The starting design is a 69-residue minibinder that lays two helices against the molybdopterin synthase sulfur carrier subunit of Pyrenophora tritici-repentis. All structures and outcomes here are computed predictions, not laboratory measurements.

Target sequence: MAPGKAPAGHFSILYFAAASTFTGKTSEHLPAPVRARHVFTMLEERYPGIGDKVLSSCAVTVNLEYVDIGEEDAEQQIEEGDEVAIIPPVSSG

Starting binder: SRRKLEFLKRIFSAAVEDFVEMAAALAAAGGEGGGEEEEERLELIAKLKMIIVKLAEKIIEEEIKLANQ

The two are predicted to dock like this:
Amino acid sequence: MAPGKAPAGHFSILYFAAASTFTGKTSEHLPAPVRARHVFTMLEERYPGIGDKVLSSCAVTVNLEYVDIGEEDAEQQIEEGDEVAIIPPVSSG
Amino acid sequence: SRRKLEFLKRIFSAAVEDFVEMAAALAAAGGEGGGEEEEERLELIAKLKMIIVKLAEKIIEEEIKLANQ
């Protein structure tokens, strides 16, 4: 997986701290478009257990901006070329 | 809300610690520069730095919002 420029029809996702440890990756490209709430579903399918272990407590950003996944922002569409970051609240765990 | 503000502050602190650890790891790994792996690490560190700045801005916005209630 190449970090940096995503292929057509994909967005980039960046994994920090525990998210990187759990996935074994610092980044990857995932199919777009997708609603923000469905990103977590997509990740759980790829990395079983990530929901409970990482995603339940993390912050999500889209193009550097904090997104409140549990609220109104869950309807936000992630488009081709967008960049999503997964940022857990504890670096040393 | 107050809970959202406290959550964002925890995320901000963790992101800063991550940034420091990543920067330290990069410095320890070489110091000679070059290579695709080093460039990828630098890019990731730069992204995290930008996210940290945006989190600080969001925290300030939330503090102002609460102060105006």
């Amino acid at each position: 997986m190449a970090p940096g420029k995503a292929p057509a029809g994909h967005f980039s996702i960046l994994y920090f701290a525990a998210a990187s440890t759990f996935t074994g990756k610092t980044s990857e490209h995932l199919p777009a478009p997708v609603r923000a709430r469905h990103v977590f579903t997509m990740l759980e399918e790829r990395y079983p257990g990530i929901g409970d272990k990482v995603l339940s407590s993390c912050a999500v950003t889209v193009n550097l901006e904090y997104v409140d996944i549990g609220e109104e922002d869950a309807e936000q569409q992630i488009e081709e070329g967008d960049e999503v970051a997964i940022i857990p609240p504890v670096s040393s765990g | 809300s107050r809970r959202k503000l406290e959550f964002l502050k925890r995320i901000f602190s963790a992101a800063v610690e991550d940034f420091v650890e990543m920067a330290a790891a990069l410095a320890a790994a070489g110091g000679e520069g070059g290579g695709e792996e080093e460039e990828e690490r630098l890019e990731l560190i730069a992204k995290l730095k930008m996210i940290i700045v945006k989190l600080a801005e969001k925290i300030i916005e939330e503090e102002i919002k609460l102060a105006n209630q």

On the binder's first helix, Phe7 and Leu8 rest against target Tyr66, while Ile11 sits among target Ala59, Ile87 and Pro89. On the second, Leu48 meets target Phe16, and Ile51 meets target Leu64 and Ile87. Binder Lys47 and Lys54 form salt bridges with target Glu83 and Glu65, respectively. Each trial mutates the incumbent, the best binder so far.

## Trial 1

Q: Does binding survive Ile11 to Asn, Ser13 to Ala, Glu17 to Gln and Glu21 to Arg intact?

A: No, it is predicted to weaken greatly. Asn11 hydrogen-bonds to the backbone of target Ser57 but gives up isoleucine's packing against target Ile87 and Pro89. Binder position 17 also loses its hydrogen bond to target Ser91. Placing a polar amide on a hydrophobic patch plausibly contributes.

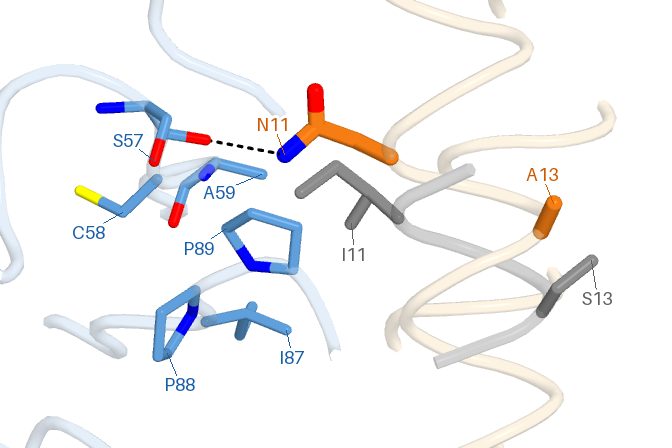
Ile11 to Asn and Ser13 to Ala with target Ser57, Ala59 and Ile87, showing old side chains in gray, new ones in orange and target residues in blue. Here and below, any dashes link polar atoms that lie close in one sampled model; only those that persist from model to model count as bonds in the text.

## Trial 2

Q: Hypothetically, would Glu40 to Ala and Lys47 to Arg make binding worse or better?

A: Neither, by prediction, so the incumbent stays. Arg47 keeps the salt bridge to target Glu83 and the contact with target Leu14, suggesting that either long, positive side chain serves. Ala40 lets go of target Pro3.

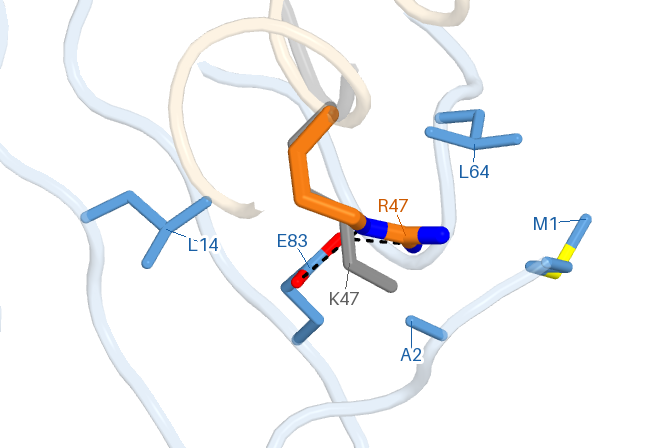
Lys47 to Arg with target Met1, Leu14 and Glu83.

## Trial 3

Q: Would ordering Ser13 to Ala, Glu43 to Tyr, Lys47 to Arg and Leu48 to Asn give me a better binder?

A: No, a worse one is predicted. Tyr43 adds a hydrogen bond to target Glu83, and Arg47 preserves the salt bridge. Asn48 still meets target Phe16, but an amide may suit that ring less well than leucine does.

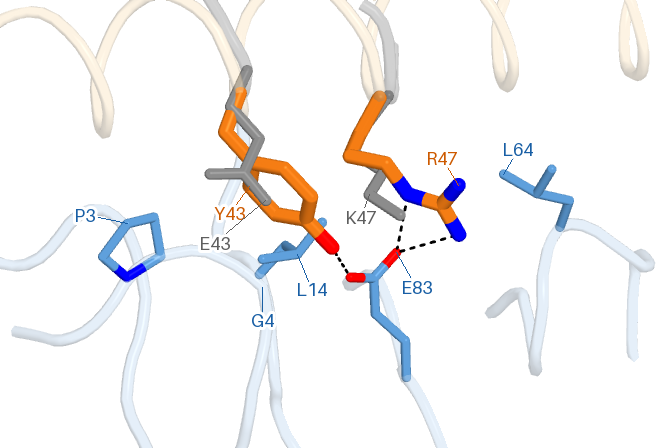
Lys47 to Arg and Glu43 to Tyr with target Pro3, Leu14 and Glu83.

## Trial 4

Q: Does binding survive Phe7 to Glu, Glu43 to Thr and Lys47 to Glu?

A: No, modelled binding weakens sharply. Glu47 puts a negative charge beside target Glu83, turning a salt bridge into likely repulsion. Glu7 only grazes target Tyr66, whereas phenylalanine lies against both that ring and target Ala59. Either change could be costly.

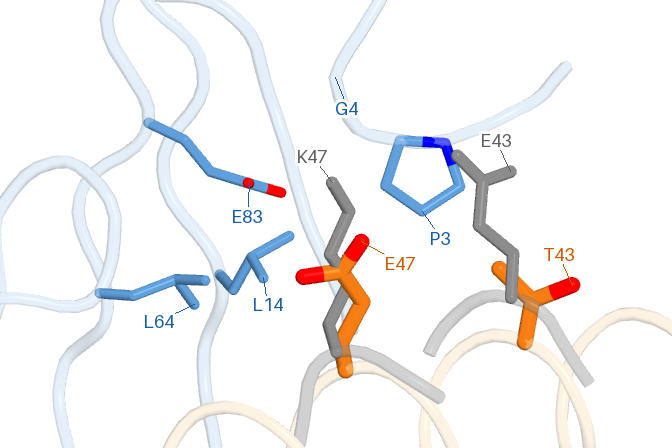
Lys47 to Glu and Glu43 to Thr with target Pro3, Leu14 and Glu83.

## Trial 5

Q: Would Ala14 to Asn, Glu17 to Tyr and Ile51 to Leu make binding worse or better?

A: Much worse, in the model. Leu51 adds contacts with target Phe16 and Thr61, but the binder shifts, and its Phe7 and Leu8 leave target Tyr66. Asn14 also loses target Val90. The new shapes may prevent both helices from seating well together.

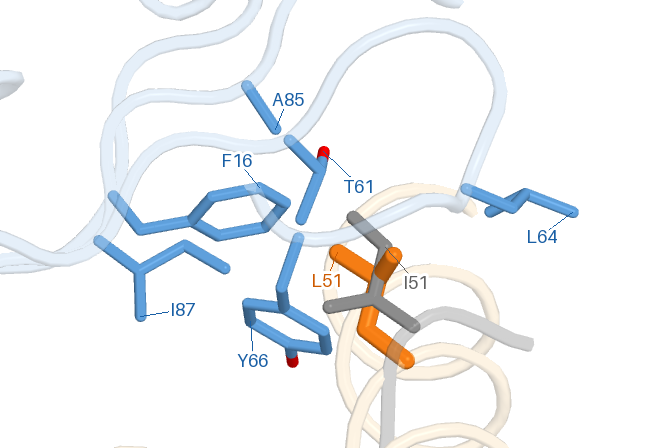
Ile51 to Leu with target Phe16, Thr61, Leu64 and Ile87.

## Trial 6

Q: Would ordering Lys4 to Ser, Glu17 to Asn, Leu48 to Tyr and Ile51 to Tyr improve on the incumbent?

A: No, a far worse binder is expected. Both tyrosines touch more of the target, with Tyr51 hydrogen-bonding to target Glu83. However, binder Phe7 and Leu8 lose target Tyr66, and Asn17 loses target Ser91. Extra bulk on the second helix may unseat the first.

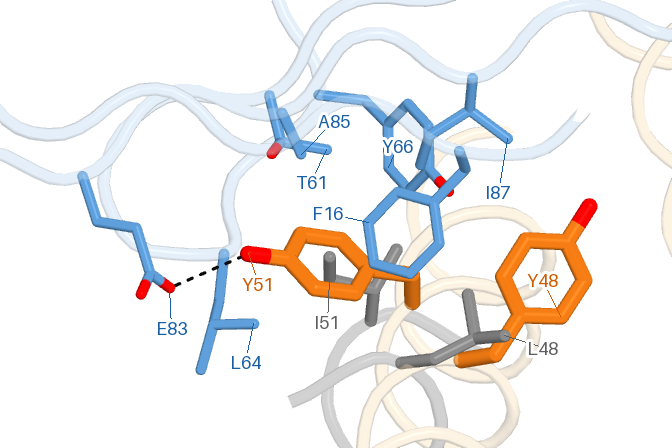
Ile51 to Tyr and Leu48 to Tyr with target Phe16, Glu83 and Ile87.

## Trial 7

Q: Does binding come through Lys4 to Met, Met22 to Val and Lys47 to Asn intact?

A: No, predicted binding is far weaker. The binder cannot be placed reliably, so its new contacts offer no explanation. Chemically, neutral Asn47 cannot replace lysine's salt bridge to target Glu83, and Val22 may be too short to reach target Phe16 as methionine does.

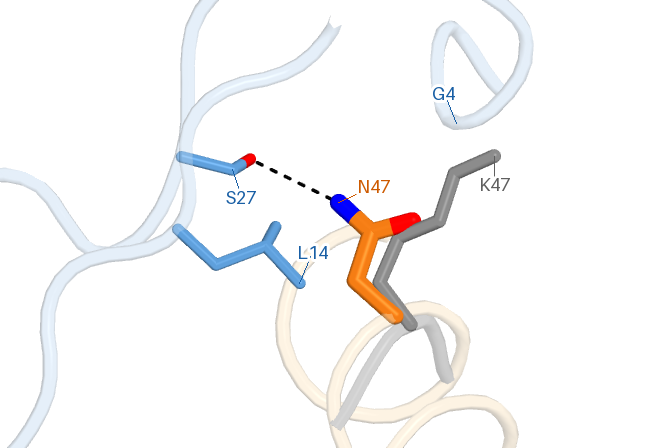
Lys47 to Asn with target Gly4, Leu14 and Ser27, the old binder overlaid on the new pose.

## Trial 8

Q: Hypothetically, would Lys4 to Phe and Lys54 to His make binding worse or better?

A: Worse, as computed. His54 gains a hydrogen bond to the backbone of target Tyr66 but, being shorter and mostly neutral, forfeits the salt bridge to target Glu65, probably a poor trade. Phe4 stays on target Tyr66, while binder Phe7 and Leu8 lose it.

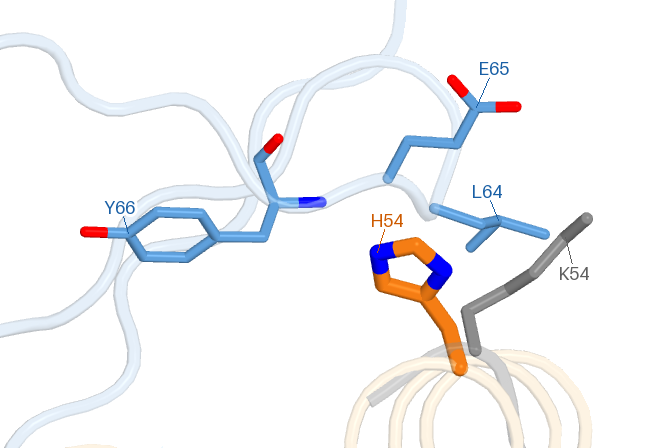
Lys54 to His with target Leu64, Glu65 and Tyr66.

## Trial 9

Q: Would Ile11 to Phe, Glu43 to Tyr and Lys47 to Met give me a better binder?

A: No, the prediction is a much worse one. Phe11 swaps target Pro89 for target Tyr66 and may crowd binder Phe7, which loses its usual packing. Met47 still touches target Leu14 but has no charge for target Glu83. Tyr43's new hydrogen bond there apparently cannot offset these losses.

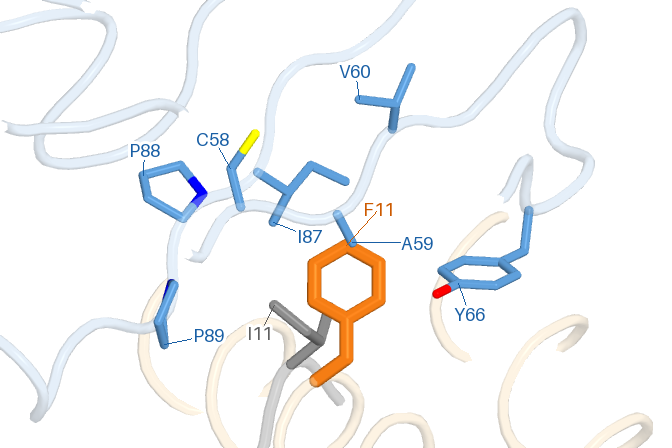
Ile11 to Phe with target Ala59, Tyr66, Ile87 and Pro89.

## Trial 10

Q: Does binding survive Arg10 to Asn and Ala14 to Gly intact?

A: Yes, and it is predicted to improve, making this the incumbent. Where Arg10 only brushes target Pro89, Asn10 forms a backbone-to-backbone hydrogen bond with target Val90. Gly14 surrenders alanine's packing on target Pro89 and Val90, perhaps letting the target's tail settle differently. Binder Lys4 also gains a salt bridge to target Asp68. Neither mutation is tested alone.

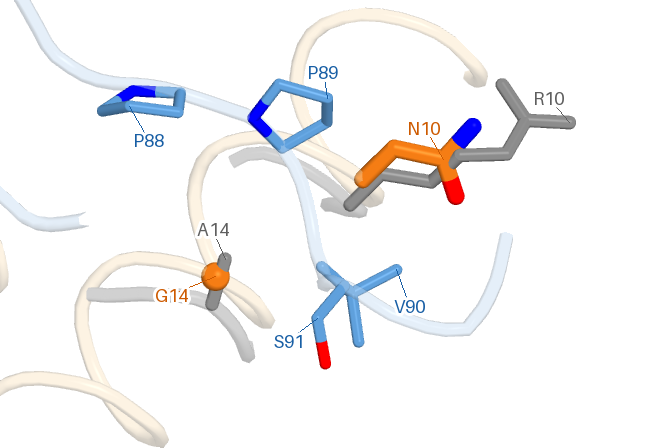
Ala14 to Gly and Arg10 to Asn with target Pro88, Pro89 and Val90.

## Trial 11

Q: Would Glu17 to Gln, Glu43 to Tyr and Lys47 to Arg make binding worse or better?

A: Better, by prediction, and all three join the incumbent. Unlike the loosely engaged glutamate, Tyr43 rests on target Ala2 and Pro3 and hydrogen-bonds to target Glu83, while Arg47 keeps the salt bridge and adds target Leu64. Gln17 loses the hydrogen bonds to target Ser91 here. Trial 3 shares Tyr43 and Arg47, which casts suspicion on its Asn48, although other positions differ too.

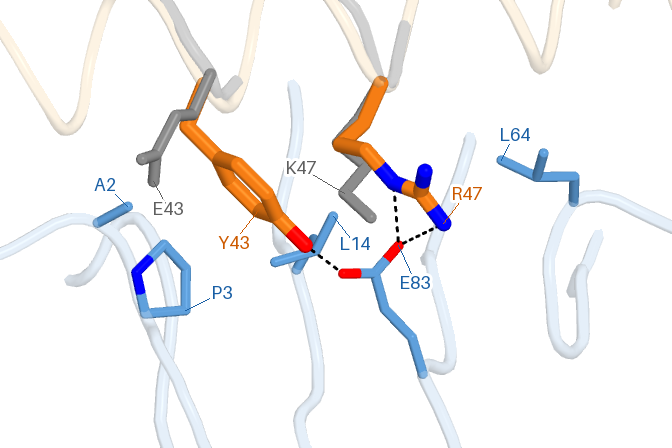
Lys47 to Arg and Glu43 to Tyr with target Pro3, Leu64 and Glu83.

## Trial 12

Q: Would ordering Ile11 to Val, Glu40 to Phe, Arg47 to Tyr and Leu48 to Phe give me a better binder than I have now?

A: No, a far worse one is predicted. Tyr47 keeps arginine's packing but loses the salt bridge, Phe40 drops hydrogen bonds to target Thr26 and Ser27, and the smaller Val11 no longer reaches target Cys58 or Ile87. Phe48 stays on target Phe16. Aromatic bulk seems a poor substitute for these polar links.

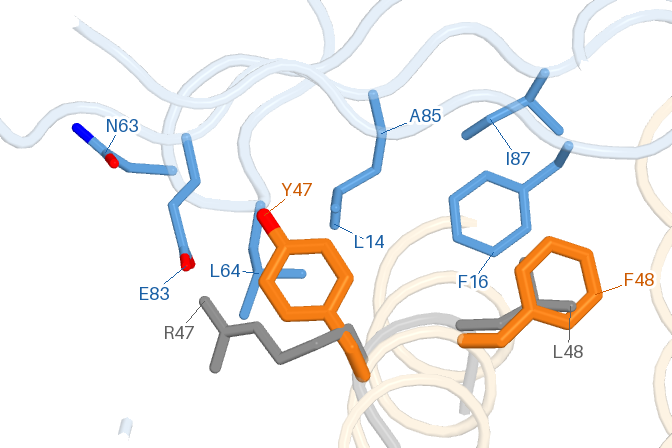
Arg47 to Tyr and Leu48 to Phe with target Leu14, Phe16 and Glu83.

## Trial 13

Q: Does binding survive Ser13 to Ala, Glu21 to Arg, Leu26 to Tyr and Gly34 to Ser?

A: Yes, with a slight predicted improvement, so this becomes the incumbent. Ala13 touches target Val90 just as serine does, Arg21 merely skims target Ala17, and binder Tyr26 and Ser34 make no lasting contact. The contacts do not explain the gain.

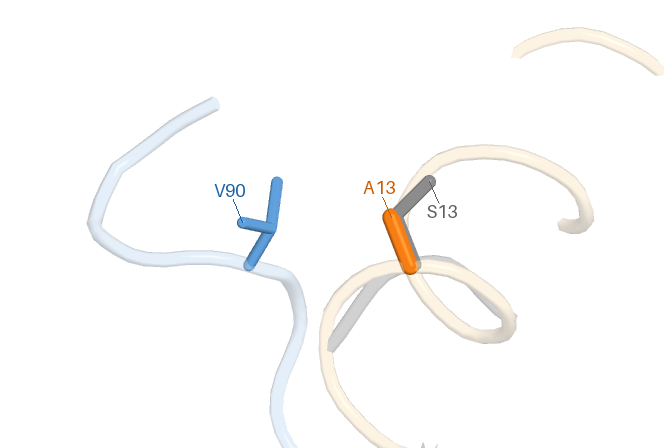
Ser13 to Ala with target Val90.

## Trial 14

Q: Hypothetically, would Ile11 to Asn and Phe19 to Gln make binding worse or better?

A: Worse, in the model. Asn11 hydrogen-bonds to the backbones of target Ser57 and Ile87 but loses packing on target Cys58 and Ile87. Those bonds may not repay stripping water from the amide. Binder position 19 stays off the target, so any effect there is presumably indirect.

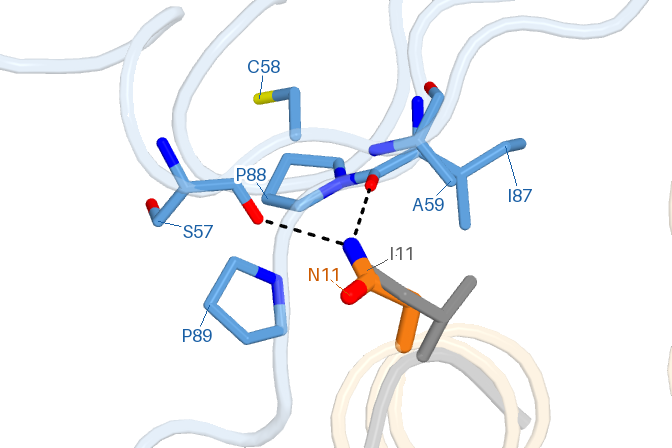
Ile11 to Asn with target Ser57, Cys58 and Ile87.

## Trial 15

Q: Would ordering Ile11 to Asn and Leu48 to Asn give me a better binder?

A: No, a slightly worse one is expected. Asn11 again trades some packing for hydrogen bonds to the target backbone. Asn48 stays against target Phe16, though binder Leu44 loses that ring. The small drop suggests that asparagine is tolerable at both positions in this incumbent, and may not alone explain the larger earlier losses.

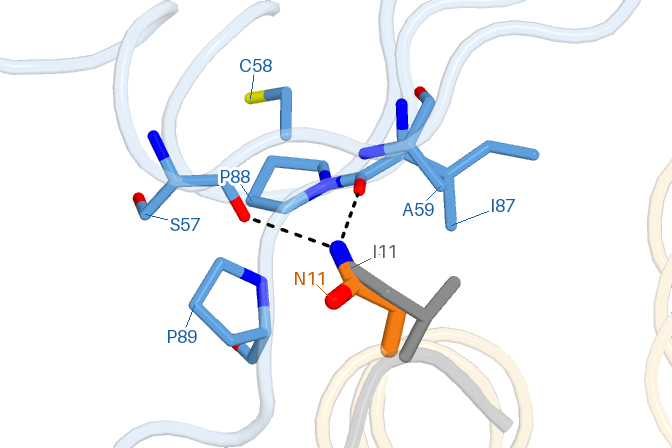
Ile11 to Asn with target Ser57, Ala59, Ile87 and Pro89.

## Trial 16

Q: Does binding survive Arg47 to Leu, Met50 to Gln, Ile51 to Val and Lys54 to Arg intact?

A: No, it is predicted to weaken. Leu47 cannot form the salt bridge to target Glu83, and Val51 keeps target Ile87 but loses target Leu64. These seem the likelier causes, since Gln50 still meets target Leu64 and Arg54 still pairs with target Glu65.

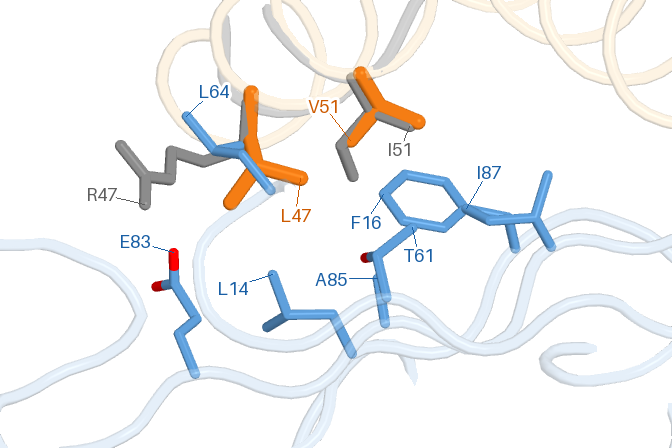
Arg47 to Leu and Ile51 to Val with target Leu64, Glu83 and Ile87.

## The resulting design

The best design comes from trial 13 and is predicted to bind far better than the start. It carries Arg10 to Asn, Ser13 to Ala, Ala14 to Gly, Glu17 to Gln, Glu21 to Arg, Leu26 to Tyr, Gly34 to Ser, Glu43 to Tyr and Lys47 to Arg. Its interface is confidently modelled, and here Gln17 does hydrogen-bond to target Ser91.

Final binder: SRRKLEFLKNIFAGAVQDFVRMAAAYAAAGGEGSGEEEEERLYLIARLKMIIVKLAEKIIEEEIKLANQ

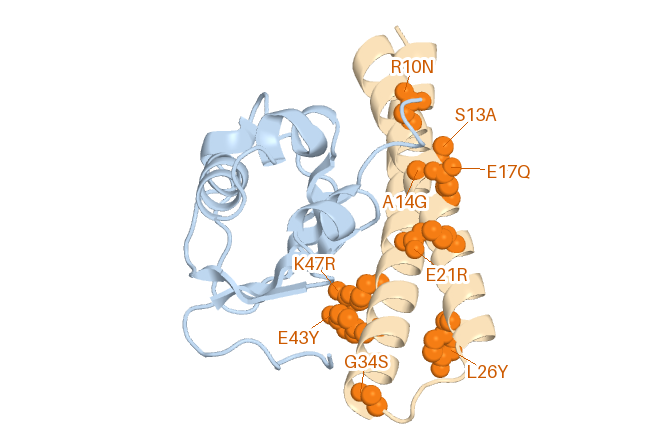
The whole final complex, with the target pale blue, the binder pale orange and side chains that differ from the start as orange spheres.

## What this target wants

The predictions favor a hydrophobic center of well-fitted side chains: binder Phe7 and Leu8 on target Tyr66, Ile11 between target Ala59 and Ile87, Leu48 on target Phe16, and Ile51 on target Leu64 and Ile87.

Around it, they favor lysine or arginine at binder position 47 for target Glu83, and a positive side chain at 54 for target Glu65. Binder Tyr43, which donates a hydrogen bond to target Glu83, and the Asn10 and Gly14 pair beside the target's tail are favored as parts of combinations.

They disfavor removing the positive charge at binder position 47, since every design that does so fares worse. With less certainty, because mutations come together, they also disfavor an acid at 7 and replacing isoleucine at 11 or 51, especially when the new contacts come at the cost of Phe7's hold on target Tyr66.